Fitting a minibinder to an arginine-rich site on a DUF4186 protein

A surface that mixes arginines with aromatic rings poses two problems at once: its charged groups are well solvated and costly to bury, while its rings offer nonpolar faces that are hard to cover without approaching those charges. The DUF4186 domain-containing protein from Actinomycetes presented such a site to a helical minibinder of 71 residues.

Target sequence: MPDPAEIDDRIDRATARPFGRRFHLRGRERATAELRGQQTMRAHAAEIIAERLAPAEPRNDGRQTPYRNHPVFVAQHATATCCRNCLETWHGIAKGHRLDRGERAYVVEVIGRWIDRGLETSTAGRTRGAPPRAGREGGPEGGG

Starting binder: EEEMEEGALSEEEADAIASALFAAMDRFYAIEEKNGGKLSAEDAEMLEILERLMEMLRRYMDREEAEEEEQ

Computed backbone of the complex, before any changes:
């Protein structure tokens, strides 16, 4: 498992891709992540990754990850953890083998951190500048 | 490098196509959820085609070795 700073760097690079920039934790997916919580999102990610991405030759690789309706799916596309080609290109995880436990844990952590960032940004009063519409988190904290 | 050699798709056109594909797929996902995880065979096939198109668009937009997975 890379250290947290390296994981963050890989997320930053993945989310800066032209395609990756289109994915944000918003709407229904954000509501699901808020309702279910960060621990549950990682548990769901672990199940999804073990079933759909981990096989050495996933069924329909490159097409098996839906693009919406689950925060994990959105995160996978944002972080380039959606298929084995993406893993190889953006995370340095070679194709052709079943992902081992460490590789699966890494992917789950990438997904989880991206979701956490989305929740924290909104909770922290939209540190990206313009505030979104009123949220459910009991308002901004107001302080720096 | 600023000239990505995108062929027929400008950056703006690719973005518009991605948005349209997302909207379409979201409709099928919503129908599936409403129907207890079920889609007709035709709707399921359409969703699969849309997902395939989106993956191709992703490779195109990100300039990932798009030819590697050609079957």
């Amino acid at each position: 498992m890379p250290d947290p700073a390296e994981i963050d760097d890989r997320i930053d690079r993945a989310t800066a891709r032209p395609f990756g920039r289109r994915f944000h934790l918003r709407g229904r997916e954000r509501a699901t992540a808020e309702l279910r919580g960060q621990q549950t999102m990682r548990a769901h990610a672990a199940e999804i990754i073990a079933e759909r991405l981990a096989p050495a030759e996933p069924r329909n690789d490159g097409r098996q990850t839906p693009y919406r309706n689950h925060p994990v799916f959105v995160a996978q596309h944002a972080t380039a953890t959606c298929c084995r080609n993406c893993l190889e290109t953006w995370h340095g995880i070679a194709k052709g083998h079943r992902l081992d436990r460490g590789e699966r844990a890494y992917v789950v952590e990438v997904i989880g951190r991206w979701i956490d960032r989305g929740l924290e940004t909104s909770t922290a009063g939209r540190t990206r500048g313009a505030p979104p519409r009123a949220g459910r988190e009991g308002g901004p904290e107001g302080g720096g | 490098e600023e000239e990505m050699e995108e062929g027929a798709l400008s950056e703006e056109e690719a973005d518009a196509i991605a948005s349209a594909l997302f909207a379409a797929m979201d409709r099928f996902y919503a129908i599936e959820e409403k129907n207890g995880g079920k889609l007709s065979a035709e709707d399921a096939e359409m969703l699969e085609i849309l997902e395939r198109l989106m993956e191709m668009l992703r490779r195109y937009m990100d300039r990932e070795e798009a030819e590697e997975e050609e079957q």

Every structure and effect described here came from computational prediction, and none was measured. Each step was made on the best design so far, called the reference, and compared with it.

The first step, D62N+E68P, altered the binder's second helix. Asp62 formed a salt bridge with target Arg17 and a hydrogen bond to the backbone of target Phe19, whereas Glu68 had no lasting partner. Predicted binding was weaker, and the variant could not be placed reliably. Either the lost charge or a proline within the helix could have been responsible.

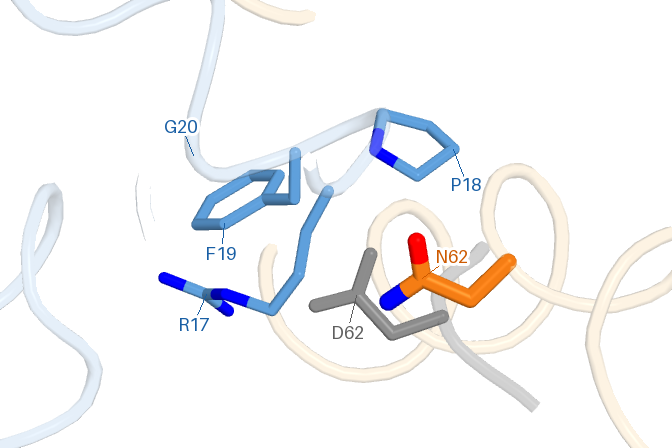
D62N is shown with the old side chain in gray, the new one in orange, and target Arg17, Pro18 and Phe19 in blue. In every panel, a dashed line is a polar contact in that particular model; the text follows the consensus of the predictions, so the two can differ.

E64W replaced a binder glutamate that made no consistent contact with the target. The variant was a poorer predicted binder, of uncertain orientation. The contacts did not explain why.

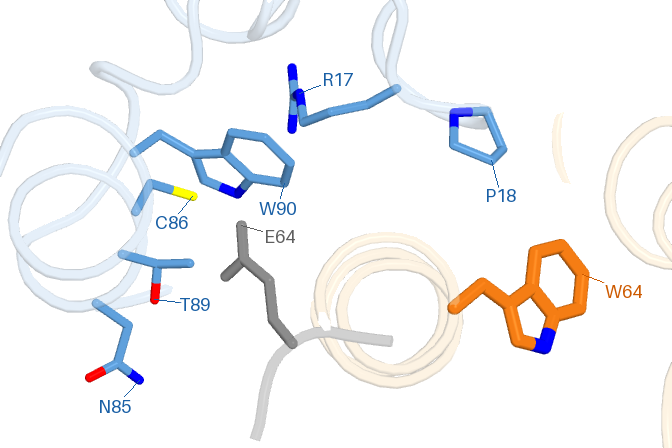
E64W is overlaid on the reference pose, with target Arg17, Cys86 and Trp90.

In Y29V+E64R, the same glutamate changed along with binder Tyr29, which lay against target Arg68. The modelled interaction got weaker, and no dependable arrangement emerged. Valine may have been too short to reach the arginine, although the two replacements were not separated.

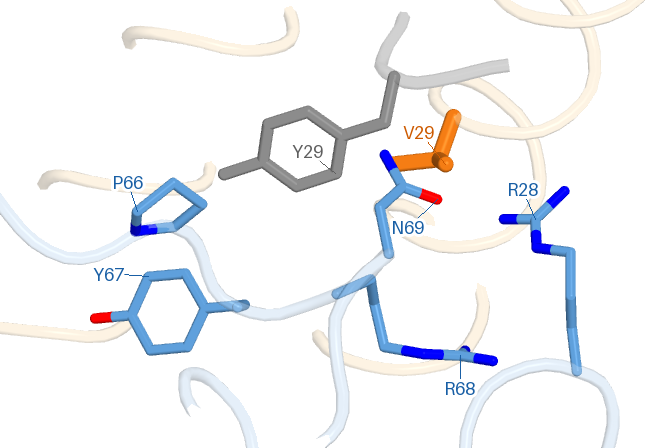
Y29V appears with target Pro66, Tyr67 and Arg68.

E55A+E69K involved binder Glu55, resting on target Gly62, and Glu69, which then had no regular contact. The pair was predicted to be tolerated but brought no gain and was not kept. The variant's position was too uncertain to interpret.

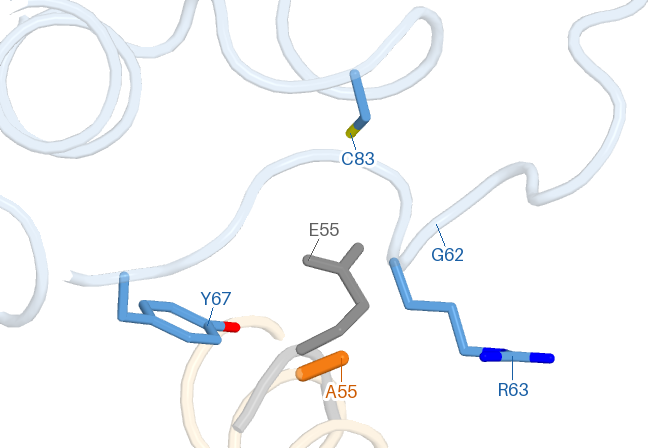
E55A is drawn with target Gly62, Arg63 and Tyr67.

M25I changed a methionine of the binder's first helix that touched target Tyr67. Predicted binding was stronger, and this became the reference. Ile25 kept the contact and binder Tyr29 now also met Tyr67, though binder Glu11 lost its salt bridge to target Arg21. The branched, less flexible side chain may have given the ring a firmer seat.

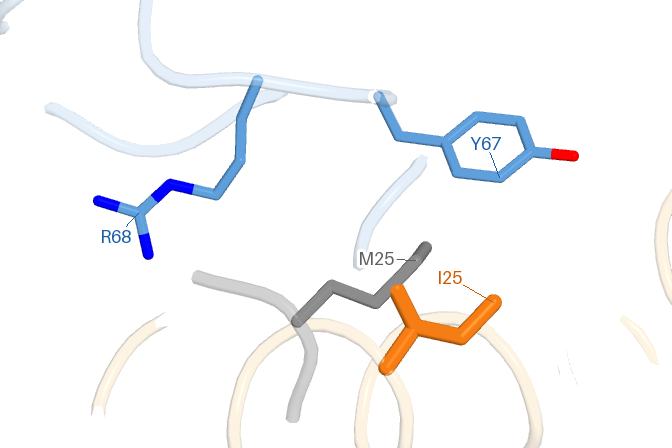
M25I is shown beside target Tyr67 and Arg68.

D15E lengthened the binder acid that paired with target Arg22. The modelled interaction was about as strong as before, and the reference stood. The salt bridge survived, suggesting that either acid could serve, while binder Phe22 lost touch with target Phe19 and Arg22.

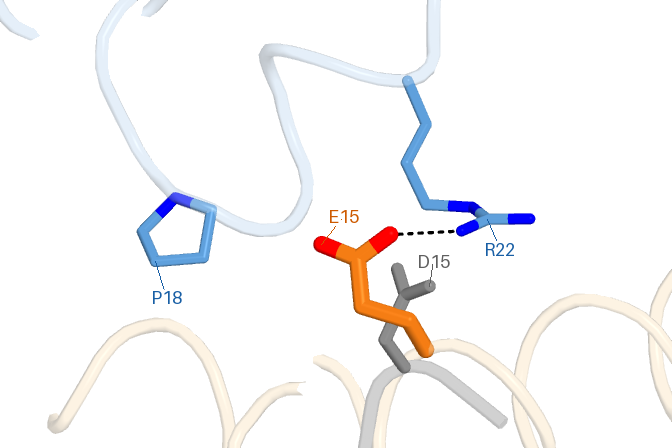
D15E appears with target Pro18 and Arg22.

Next came F22W+E51L. Binder Phe22 sat among target Phe19, Arg22, Phe23 and Tyr67, while Glu51 only grazed target Arg63 and Tyr67. The combination was predicted to be damaging. Leu51 met Tyr67 and binder Glu11 regained its salt bridge, but Trp22 lay against target Tyr67, Arg68 and Pro140, away from both phenylalanines. The indole was perhaps too large for the original niche.

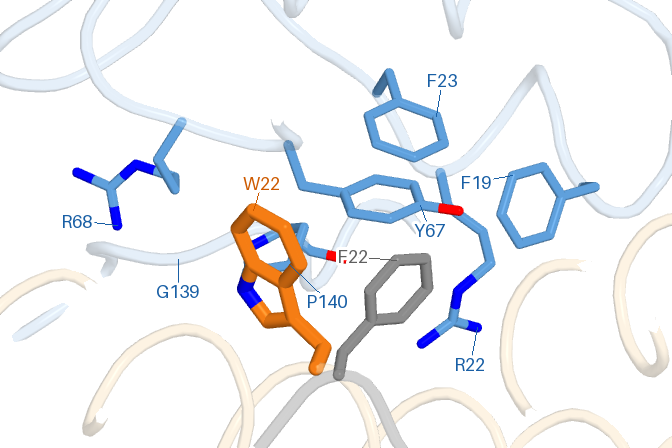
F22W is drawn with target Phe19, Arg22, Phe23, Tyr67, Arg68 and Pro140.

E65G removed a binder side chain that leaned on target Pro18. Predicted binding hardly changed, and the replacement was not retained. Glycine made no persistent contact, while binder Glu55 settled against target Gly62. The Pro18 contact apparently mattered little or was compensated.

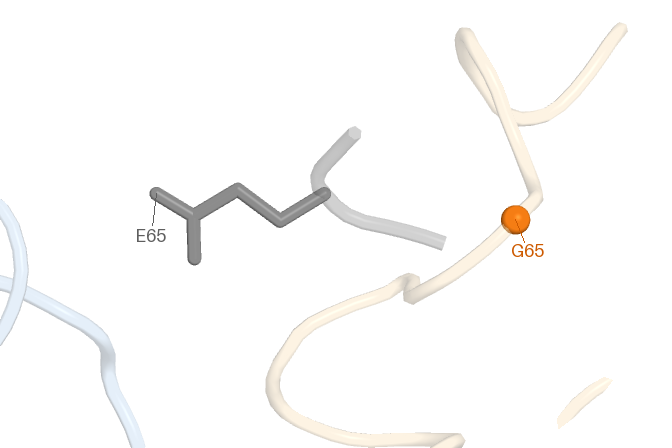
E65G is shown with the old binder laid onto the new pose and no target residue near enough to draw.

D15L put a hydrocarbon in place of the binder aspartate paired with target Arg22. The result was a far poorer predicted binder with no well-defined placement. Since glutamate had been tolerated here, the missing negative charge was the likely cause.

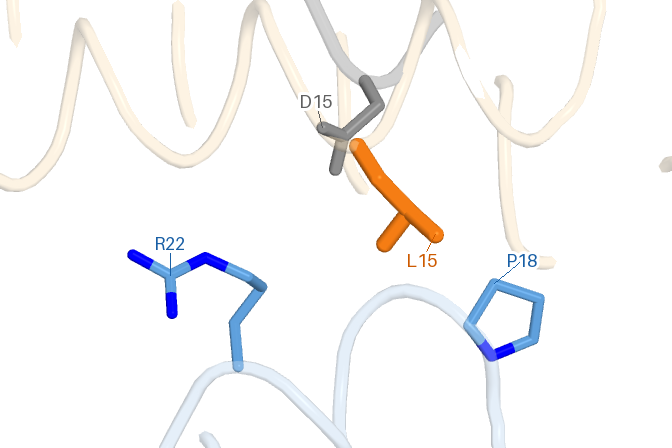
D15L appears with target Pro18 and Arg22.

F22N+I25H changed binder Phe22, within the target's aromatic cluster, and Ile25, on target Tyr67. The modelled interaction got much weaker, and the binding geometry became unreliable. Polar side chains were presumably a poor cover for these rings, though neither replacement was tried alone.

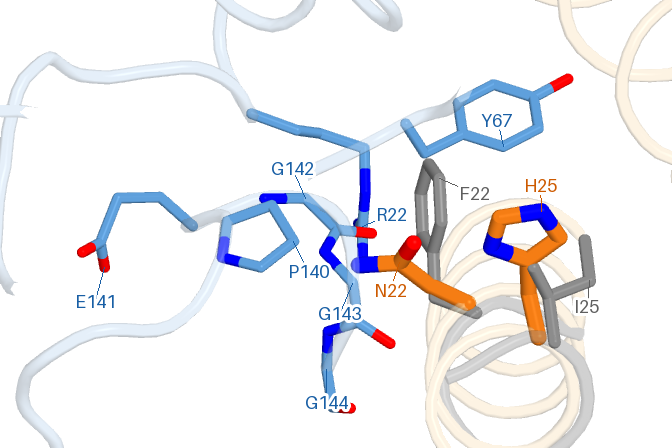
F22N+I25H is overlaid on the reference pose, with target Arg22, Tyr67 and Pro140.

R52T replaced a binder arginine that stood close to the like charge of target Arg63. It was predicted to be advantageous and was carried forward. Thr52 only brushed Arg63, and binder Glu55 gained contact with target Gly62. Relief of repulsion probably mattered more than any attraction from the threonine.

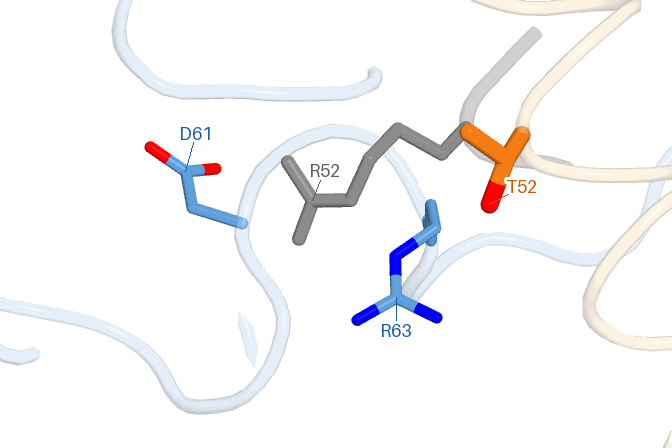
R52T is drawn with target Asp61 and Arg63.

D15E+S19D+M54A spanned both binder helices. Asp15 and Ser19 held target Arg22 by a salt bridge and a hydrogen bond, respectively, and Met54 covered target Phe19 and Tyr67. This better predicted binder became the reference. Glu15 and Asp19 both formed salt bridges with Arg22, Ala54 retained only Tyr67, and binder Thr52 gained a hydrogen bond to target Arg63. D15E alone had been neutral earlier, so the added acid or the smaller residue at 54 seemed the likelier source of the gain.

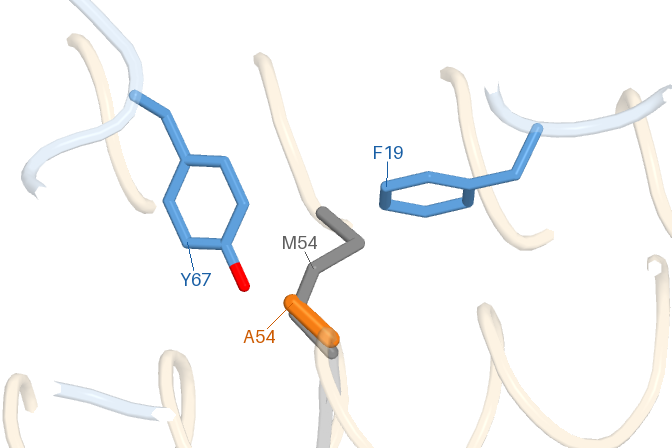
M54A is shown beside target Phe19 and Tyr67.

In A18G+A54P+D62L, the binder's alanines had touched target Arg22 and Tyr67, respectively, and Asp62 had engaged target Arg17 and Phe19. Predicted binding was far weaker, with no trustworthy pose. Glycine and proline both tend to destabilize helices, and leucine cannot reproduce the polar bonds of aspartate, so any of the three could have contributed.

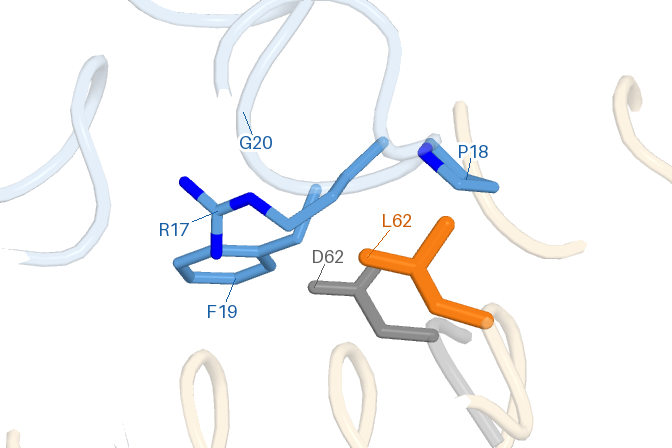
D62L is overlaid on the reference pose, with target Arg17, Pro18 and Phe19.

E15L+D62A+E69R replaced binder acids that by then paired with target Arg22, Arg17 and Arg13, respectively. Asp62 also bonded to the target's Phe19 backbone, and Glu69 lay on target Trp90. The set was predicted to be severely damaging, and the complex was left ill-defined. Removing acids and adding an arginine probably spoiled the charge match with this basic surface.

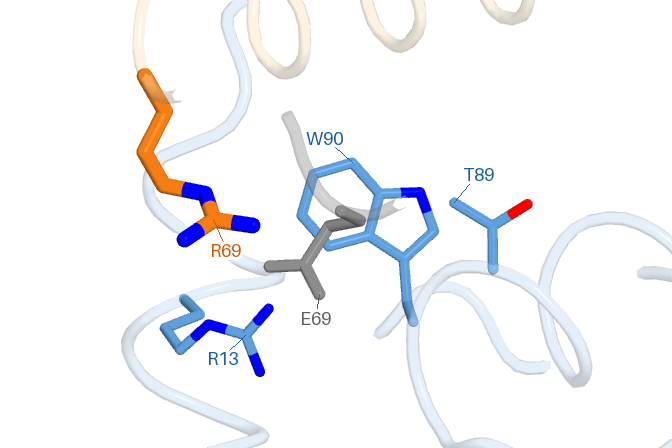
E69R is overlaid on the reference pose, with target Arg13, Thr89 and Trp90.

E48D shortened a binder acid that formed a salt bridge with target Arg63. It was predicted to be tolerated, without displacing the reference. Aspartate kept the bridge, so charge seemed more important here than reach.

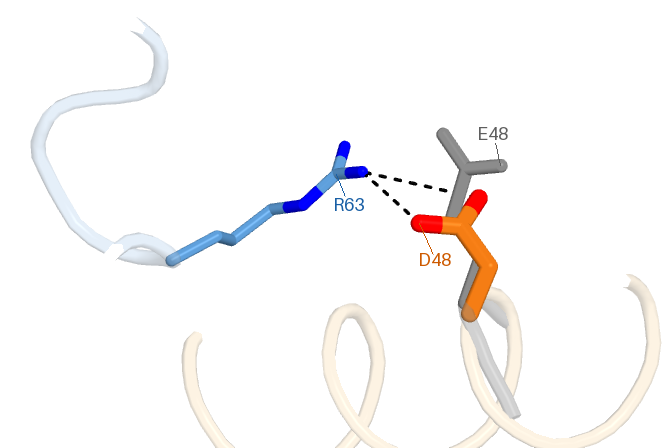
E48D appears with target Arg63.

F22L+R58Q changed binder Phe22, in the aromatic cluster, and Arg58, which lay on target Phe19 and Cys86 near the positive charge of target Arg17. The modelled interaction got stronger, and both replacements were kept. Leu22 preserved all of the phenylalanine's partners, and Gln58 still touched Phe19. Binder Glu15 added a salt bridge to target Arg21, and binder Ala18 shifted from target Arg22 to Phe19. Reduced repulsion, a better fit of leucine, or both could account for the gain.

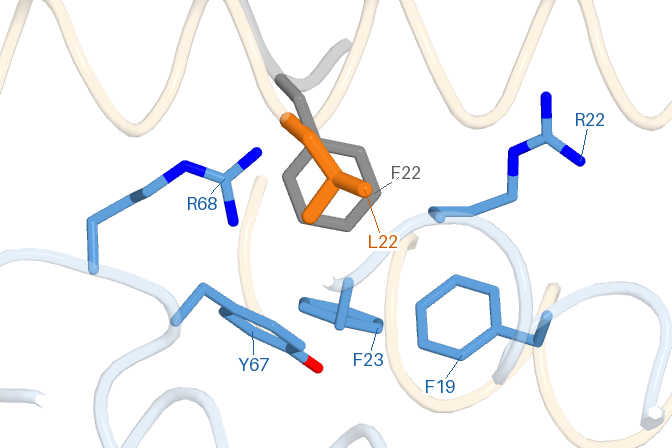
F22L is drawn with target Phe19, Arg22, Phe23 and Tyr67.

D26Y+E33D+E65W involved binder Asp26, against target Arg68, Glu33, without a stable partner, and Glu65, on target Pro18 and Trp90. The variant was a much poorer predicted binder. Tyr26 reached target Tyr67 as well as Arg68, but Trp65 found no lasting contact. Binder Glu11, Glu15 and Glu48 lost salt bridges to target Arg21, Arg22 and Arg63, respectively, although binder Glu51 gained one to Arg63. The bulky rings may have shifted the binder away from its charge pairings.

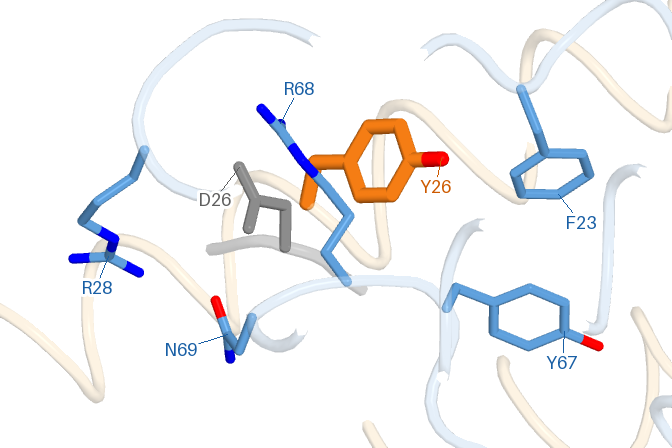
D26Y is shown with target Phe23, Tyr67 and Arg68.

A66L enlarged a binder alanine that just skimmed target Thr89 and Trp90. Predicted binding was weaker. Leucine lay against both, but the contacts of binder Glu69 with Trp90 and of binder Thr52 with target Arg63 suffered, as did the packing of binder Asp62 on target Phe19. The added bulk appeared to cost more elsewhere than it gained locally.

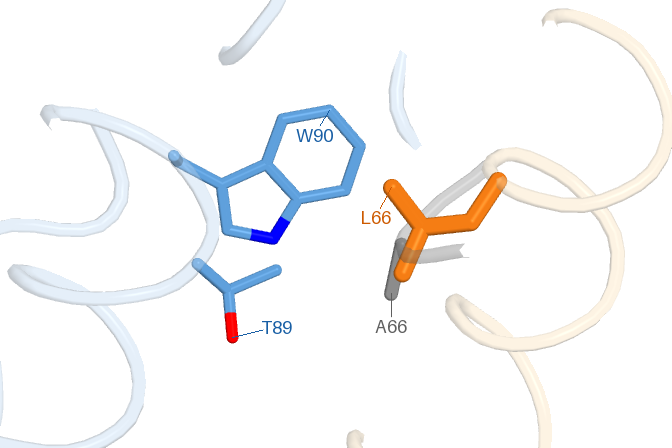
A66L appears with target Thr89 and Trp90.

The best design overall carried D15E+S19D+F22L+M25I+R52T+M54A+R58Q. It was a far better predicted binder than the starting design, and its interface was modelled with confidence.

Final binder: EEEMEEGALSEEEAEAIADALLAAIDRFYAIEEKNGGKLSAEDAEMLEILETLAEMLQRYMDREEAEEEEQ

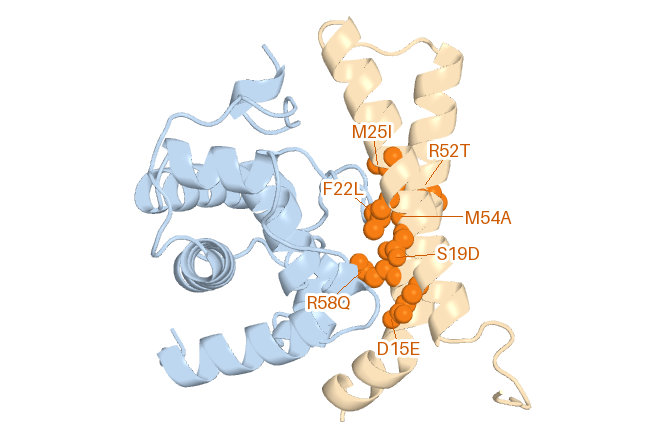
The whole final complex is shown with the target in pale blue, the binder in pale orange, and side chains that differ from the start as orange spheres.

For this target, the predictions favored a compact nonpolar center bordered by acids. In the center, binder Ala18, Leu22, Ile25, Tyr29, Ala54 and Met61 covered the patch formed by target Pro18, Phe19, Phe23 and Tyr67. Around it, binder acids at 11, 15 and 19 met target Arg21 and Arg22, and those at 48, 62 and 69 met target Arg63, Arg17 and Arg13. The case for a negative charge was clearest at 15, and either acid served there or at 48. Every variant lacking Asp62 was a poorer predicted binder, though each carried other replacements. At binder positions 52 and 58, close to target arginines, the favored designs had neutral polar residues in place of arginine. The predictions argued against bulky residues at 64 and 66 and, less certainly because the replacements came in groups, against polar residues at 22 and 25, larger rings at 22, 26 and 65, and glycine or proline in the helices at the center of the interface.